# Nanobody mutants against UPF0122 protein EDC37_107132

The target is UPF0122 protein EDC37_107132 from Pectinatus.

Target sequence: MLDNFLRLSMLFDFYGALLTEKQQDCLRMHLYQDLSLSEIASLMNISRQAAYDTLHRCEIILENYEMRLNAVEKNKLFRESLKKILTDVESLRENFQVEKLDNVETKIKKMLNC

Starting nanobody, numbered sequentially along the chain: QWQLVESGGGLVQAGGSLRLSCTASGFTFSTYIMGWYRQTAGNEREWVALITKRGRTYYADSVKGRFTISRDNAKNTVYLQMNSLKPEDTAVYYCTAFKLYGGSYGPTQYWGQGTPVTVSS

All structures and binding effects described here are computed predictions, not measurements.

## 1. R56→L + Y59→T

The predicted outcome of R56→L + Y59→T in the nanobody is a greatly destabilized complex. In the starting design, R56 in the CDR2 loop lies against target D34 and S36, while framework Y59 only grazes target D3. Leucine probably suits that polar patch poorly, but the mutant cannot be placed reliably, and either mutation could be responsible. The starting design remains the current lead.

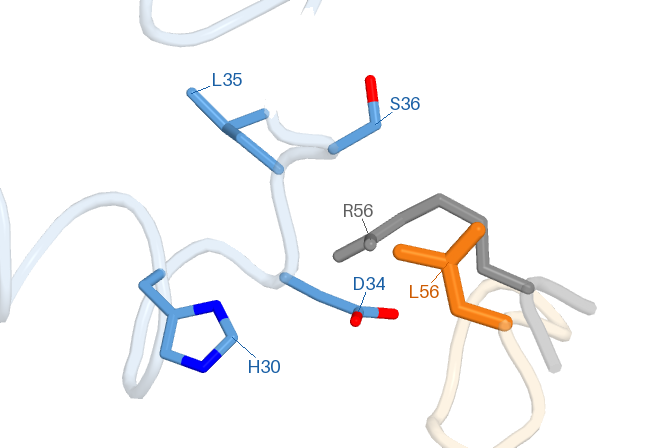
R56→L beside target H30, D34, L35 and S36, with the old side chain in gray, the new one in orange and target residues in blue. Each close-up shows one of several predicted models, with close polar atoms joined by dashes; only those that persist from model to model count as bonds in the text.

## 2. R54→K + L100→N

The expected consequence of R54→K + L100→N is weakened binding. R54 in CDR2 hydrogen-bonds to target D34 and forms a salt bridge with target E39, while L100 in CDR3 rests against target S9, L31 and Y32. The mutant's binding geometry is uncertain. Since lysine keeps the positive charge, the likelier cause is polar asparagine at a largely hydrophobic site.

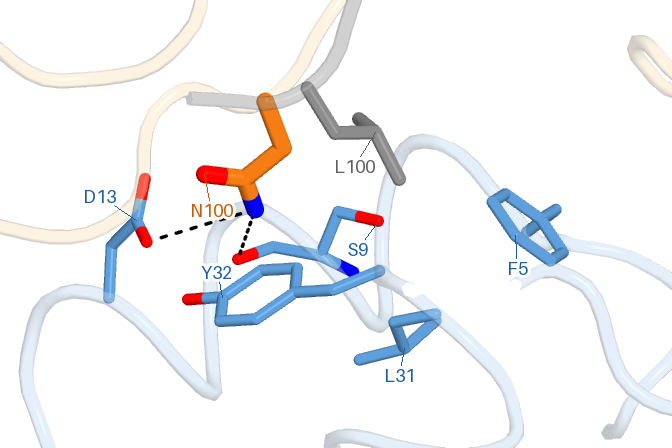
L100→N among target F5, S9, D13, L31 and Y32.

## 3. Y101→E

According to the structural model, Y101→E increases binding to the target. The CDR3 tyrosine makes no lasting contact, and the glutamate only brushes target D13 and Y32, so the contacts do not explain the gain. This mutant becomes the current lead.

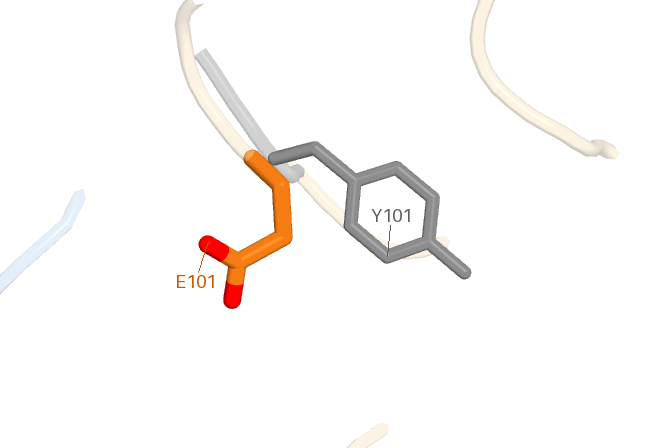
Y101→E, with no target residue near enough to be drawn.

## 4. R54→Q

R54→Q is predicted to destabilize the complex. Glutamine keeps the packing and backbone hydrogen bond with target D34. Elsewhere, binder R56 gains a salt bridge to target E39, and binder G106 a backbone hydrogen bond to target R79. These contacts do not account for the decline, though removing a positive charge beside an acidic patch might.

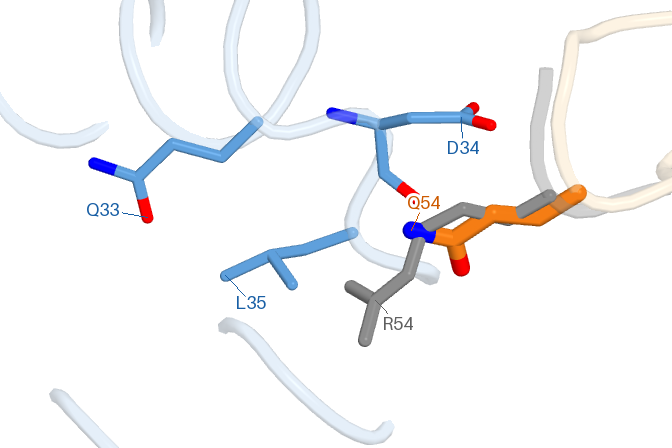
R54→Q next to target Q33, D34 and L35.

## 5. Q109→T

The computed consequence of Q109→T is essentially preserved binding. Either side chain at this CDR3 position only skims target L6, suggesting a peripheral role. In the binder's framework, Y37 gains a hydrogen bond to target N4, and E44 pairs with target K76 but also approaches the like-charged target E73. The current lead keeps Q109.

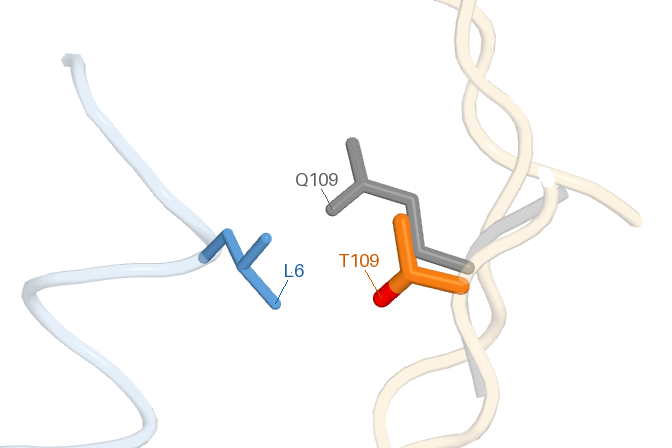
Q109→T near target L6.

## 6. L100→M + Q109→F

In the model, L100→M + Q109→F sharply decreases binding. In the current lead, L100 nestles among target F5, L6, S9, L31 and Y32, whereas Q109 hardly reaches target L6. No dependable arrangement emerges for the mutant. Methionine is also hydrophobic, so leucine's branched shape may matter, although the bulky phenylalanine could share the blame.

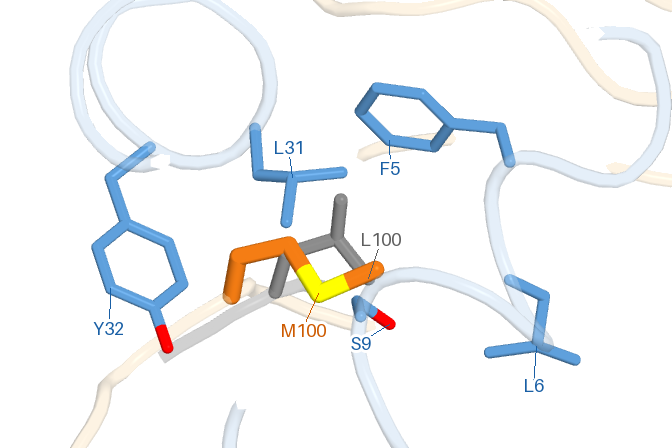
L100→M among target F5, L6, S9, L31 and Y32.

## 7. Y58→T + L100→E

The modelled outcome of Y58→T + L100→E is a much less stable complex. In CDR2, threonine loses the tyrosine's contact with target F5, but stays against target D3 and hydrogen-bonds to its backbone. Glutamate retains only target Y32 from the leucine's partners, and binder P107 picks up target S9. Losing hydrophobic packing at both mutated sites plausibly outweighs these additions.

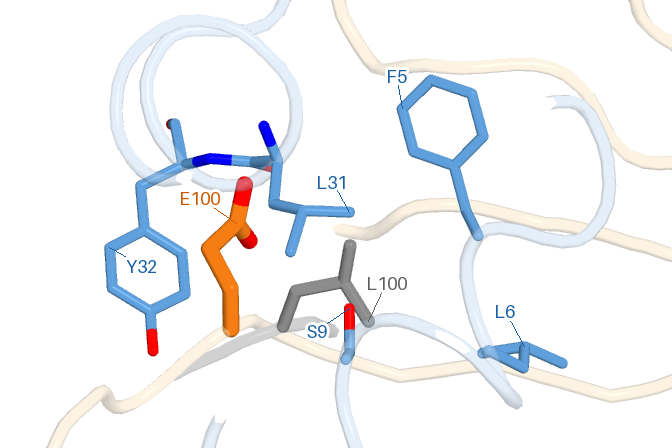
L100→E with target F5, L6, S9, L31 and Y32.

## 8. L50→I + G106→R

The predicted consequence of L50→I + G106→R is weaker binding. In CDR2, isoleucine meets target F5 as leucine does. In CDR3, glycine only grazes target R79, while arginine presses against it, bringing positive charge close to target R79 and K83. Binder Y105 also loses its backbone hydrogen bond to target R79. Charge repulsion is a reasonable explanation.

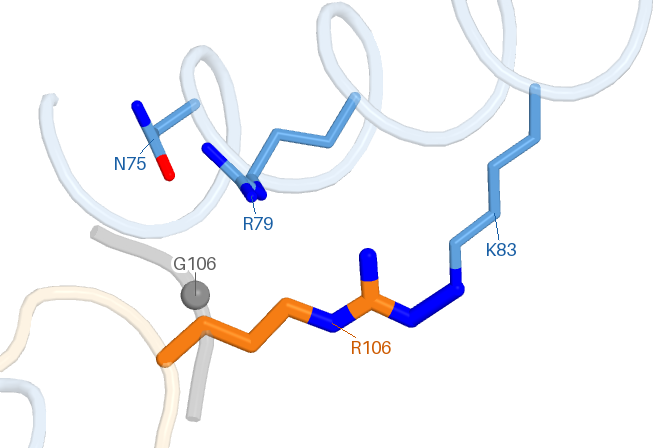
G106→R beside target N75, R79 and K83.

## 9. K53→P + F98→A

According to the structural model, K53→P + F98→A increases binding. In CDR2, lysine lightly touches target Y32 and D34, and proline only the latter. In CDR3, phenylalanine lies against target F5 and L6, whereas alanine meets target L2.

Contacts shift around them. Binder I33 and Y37 now also pack against target L2, and Y37 hydrogen-bonds to target D3. Binder W47 and Y58 leave target D3, and binder T52 leaves target F5. Removing the large ring may make room for the target's N-terminal end. Both mutations enter the current lead.

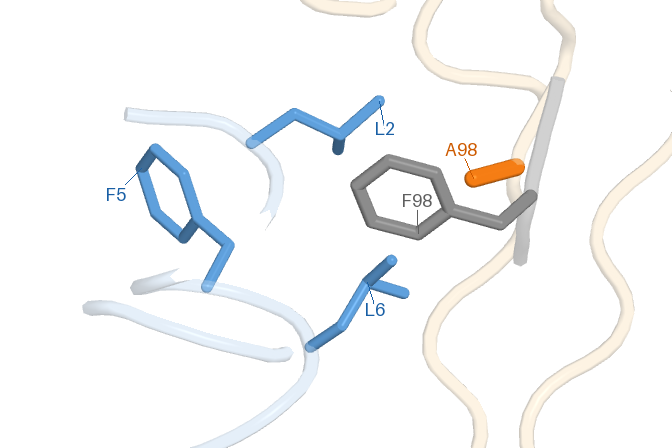
F98→A with target L2, F5 and L6.

## 10. G102→K + G106→A

G102→K + G106→A is expected to stabilize the complex. Both CDR3 glycines make only glancing contacts, G102 with target D13 and Y32, and G106 with target M10 and R79. Lysine now lies against target F12 and Y32, and alanine against target R79. The added packing may help, as may a less flexible loop. Both mutations are carried forward.

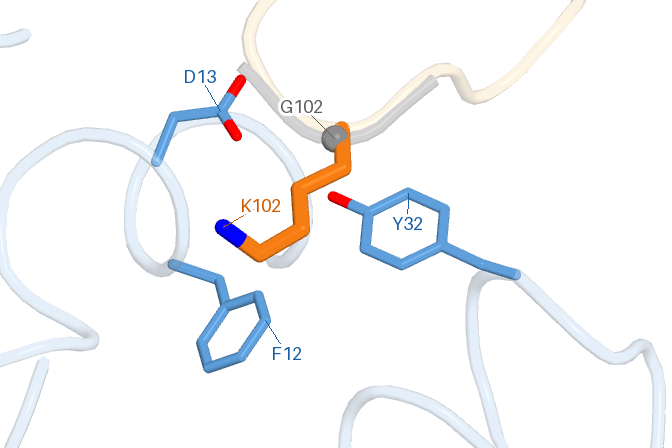
G102→K beside target F12, D13 and Y32.

## 11. Y58→F + Y105→L

The modelled consequence of Y58→F + Y105→L is weakened binding. Phenylalanine keeps contact with target M1 and, along with binder I33, gains target F5. Binder R56 trades a hydrogen bond to target D34 for bonds to target H30. In CDR3, leucine retains the tyrosine's contacts with target F14 and N75 but loses its packing and hydrogen bonds with target D13, which may be the main cost.

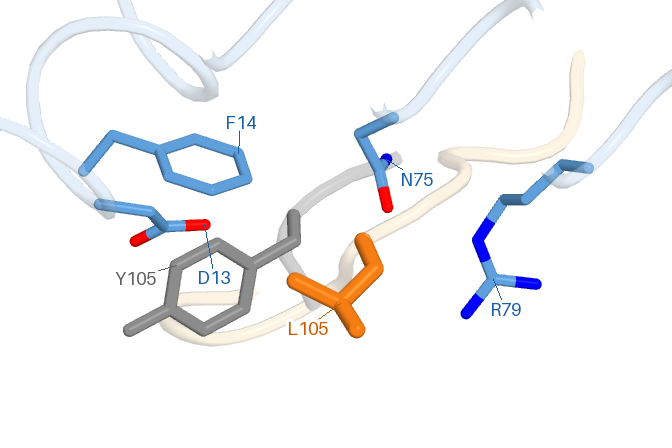
Y105→L among target D13, F14, N75 and R79.

## 12. L100→K + K102→G

The model indicates that L100→K + K102→G greatly decreases binding. Leucine's contacts with target F5, L6, L31 and Y32 give way to lysine's with target S9 and M10, plus a salt bridge to target D13. Glycine at 102 gives up the packing against target F12 and Y32.

Binder I33 and A98 gain hydrophobic contacts, but binder L50 leaves target F5, and binder S104 loses its bond to target D13. A new salt bridge apparently cannot replace so much packing.

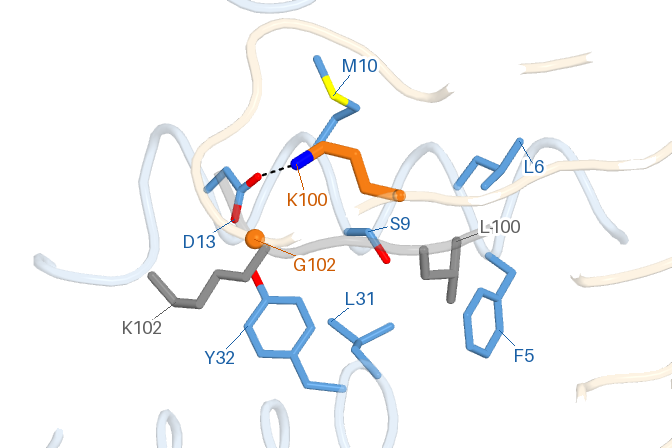
L100→K + K102→G with target F5, L6, S9, M10, D13, L31 and Y32.

## 13. R56→P + L100→F

The computed outcome of R56→P + L100→F is a severely destabilized complex. In the current lead, R56 forms a salt bridge with target D34 and hydrogen-bonds to the backbone of target D34 and L35. Proline can do neither, and phenylalanine may be too large for the leucine's site between target F5 and Y32. Both ideas are tentative because the mutant's placement is unreliable.

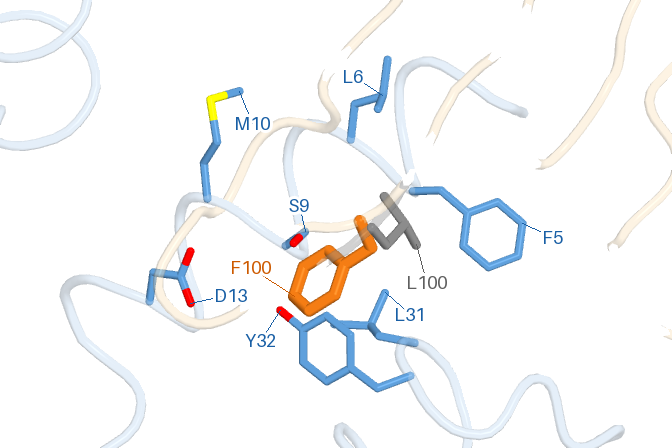
L100→F, with the mutant laid onto the current lead's pose, among target F5, L6, S9, M10, D13, L31 and Y32.

## 14. S104→D

The expected consequence of S104→D is weaker binding. This CDR3 residue keeps its backbone hydrogen bond to target D13, but neighbouring binder Y105 loses its own. Placing one aspartate near another may unsettle the loop through repulsion. New packing by binder I33, A98 and Q109 against target F5, L6 and L2, respectively, does not appear to compensate.

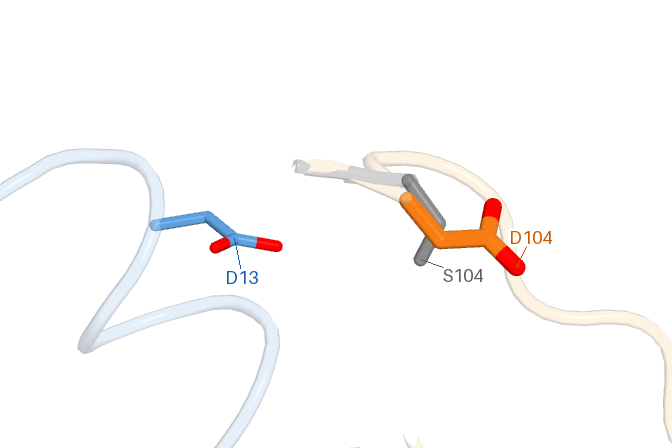
S104→D next to target D13.

## 15. P53→K + Q109→V

According to the structural model, P53→K + Q109→V leaves binding about the same. Where proline only brushes target D34, lysine packs against it and makes backbone-mediated hydrogen bonds with target Y32 and D34. Valine firms up the glutamine's faint contact with target L6. Extra contacts evidently need not improve a prediction, and the current lead stays.

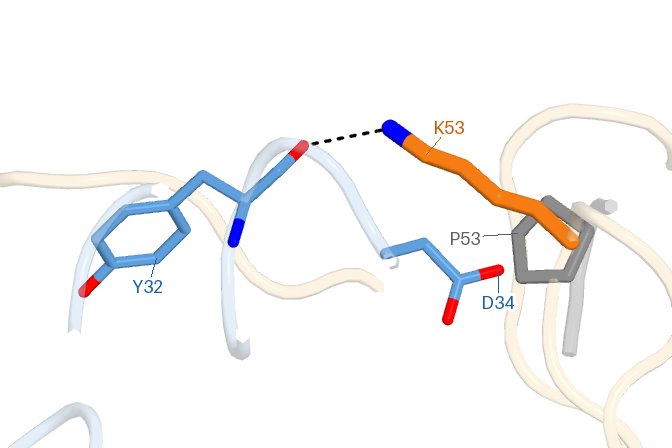
P53→K beside target Y32 and D34.

## 16. K102→W + Q109→I

The predicted outcome of K102→W + Q109→I is a less stable complex. Tryptophan meets target F12 and Y32 just as lysine does, and isoleucine settles against target L2 and L6, which glutamine only skims. The contacts do not explain the loss, though lysine's charge may be useful near target D13.

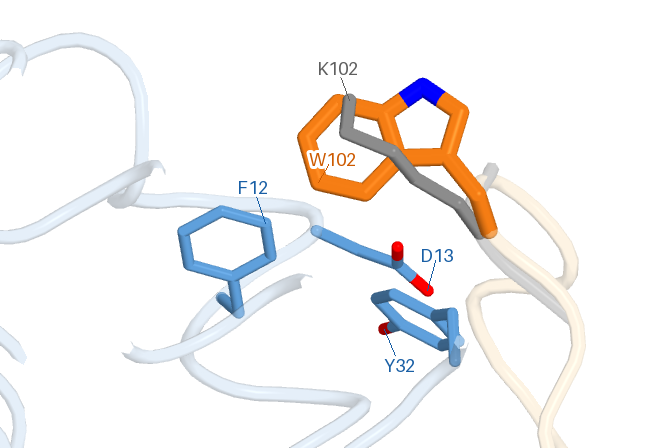
K102→W with target F12, D13 and Y32.

## 17. I33→L + R56→Y

The computed consequence of I33→L + R56→Y is roughly preserved binding. In CDR1, leucine takes over the isoleucine's contact with target L2. Tyrosine stays against target D34 and S36, exchanging arginine's salt bridge and hydrogen bonds for a hydrogen bond to target E39. A large hydrogen-bonding side chain may therefore suffice here. Neither mutation is kept.

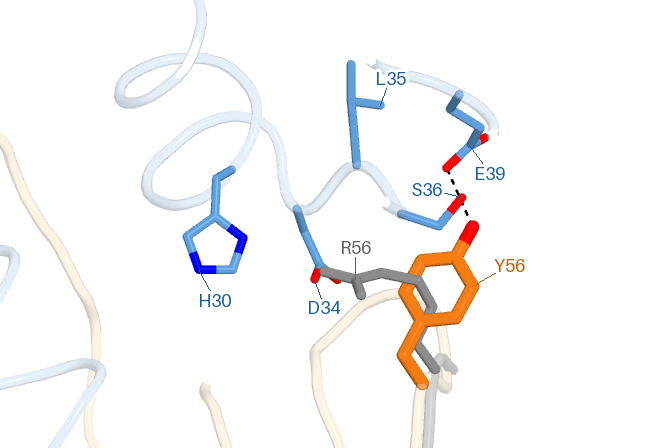
R56→Y among target H30, D34, L35, S36 and E39.

## What the target wants from a binder

The best design overall is mutant 10, which carries K53→P + F98→A + Y101→E + G102→K + G106→A. It is predicted to bind far better than the starting nanobody, and its interface is modelled with confidence.

Final sequence: QWQLVESGGGLVQAGGSLRLSCTASGFTFSTYIMGWYRQTAGNEREWVALITPRGRTYYADSVKGRFTISRDNAKNTVYLQMNSLKPEDTAVYYCTAAKLEKGSYAPTQYWGQGTPVTVSS

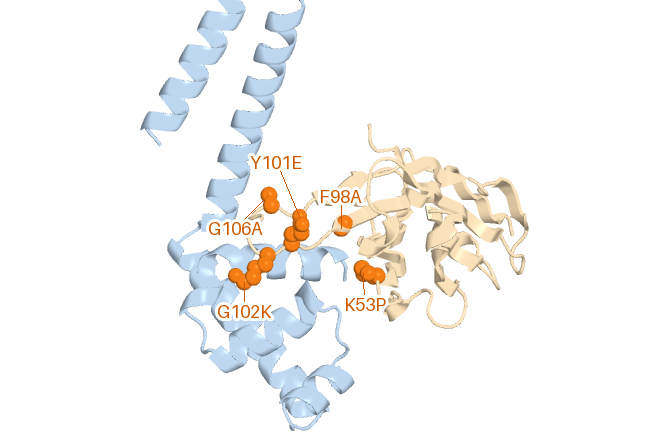
The final complex, with the target in pale blue, the binder in pale orange and side chains that differ from the start as orange spheres.

The predictions favor leucine at binder position 100, against target F5, L6, L31 and Y32. Every mutant replacing it fares worse, although each also carries a second mutation. Around target M1, L2 and F5, they favor a hydrophobic surface built from binder I33, Y37, W47, L50 and Y58, probably with a small residue at 98.

In CDR3, the backbones of G103, S104 and Y105 hold target D13, and P107 covers target L6 and M10. The favored loop has lysine at 102, tyrosine at 105, alanine at 106 and, for unclear reasons, glutamate at 101. In CDR2, T52, R54 and R56 engage the acidic patch at target D34 and E39, with arginine preferred over glutamine at 54 and tyrosine apparently tolerated at 56.

The predictions argue against polar, charged or bulkier replacements at binder position 100, and against residues at 56 whose side chains cannot hydrogen-bond. They also disfavor an acid at binder position 104 beside target D13 and, probably, a positive charge at 106 beside target R79 and K83.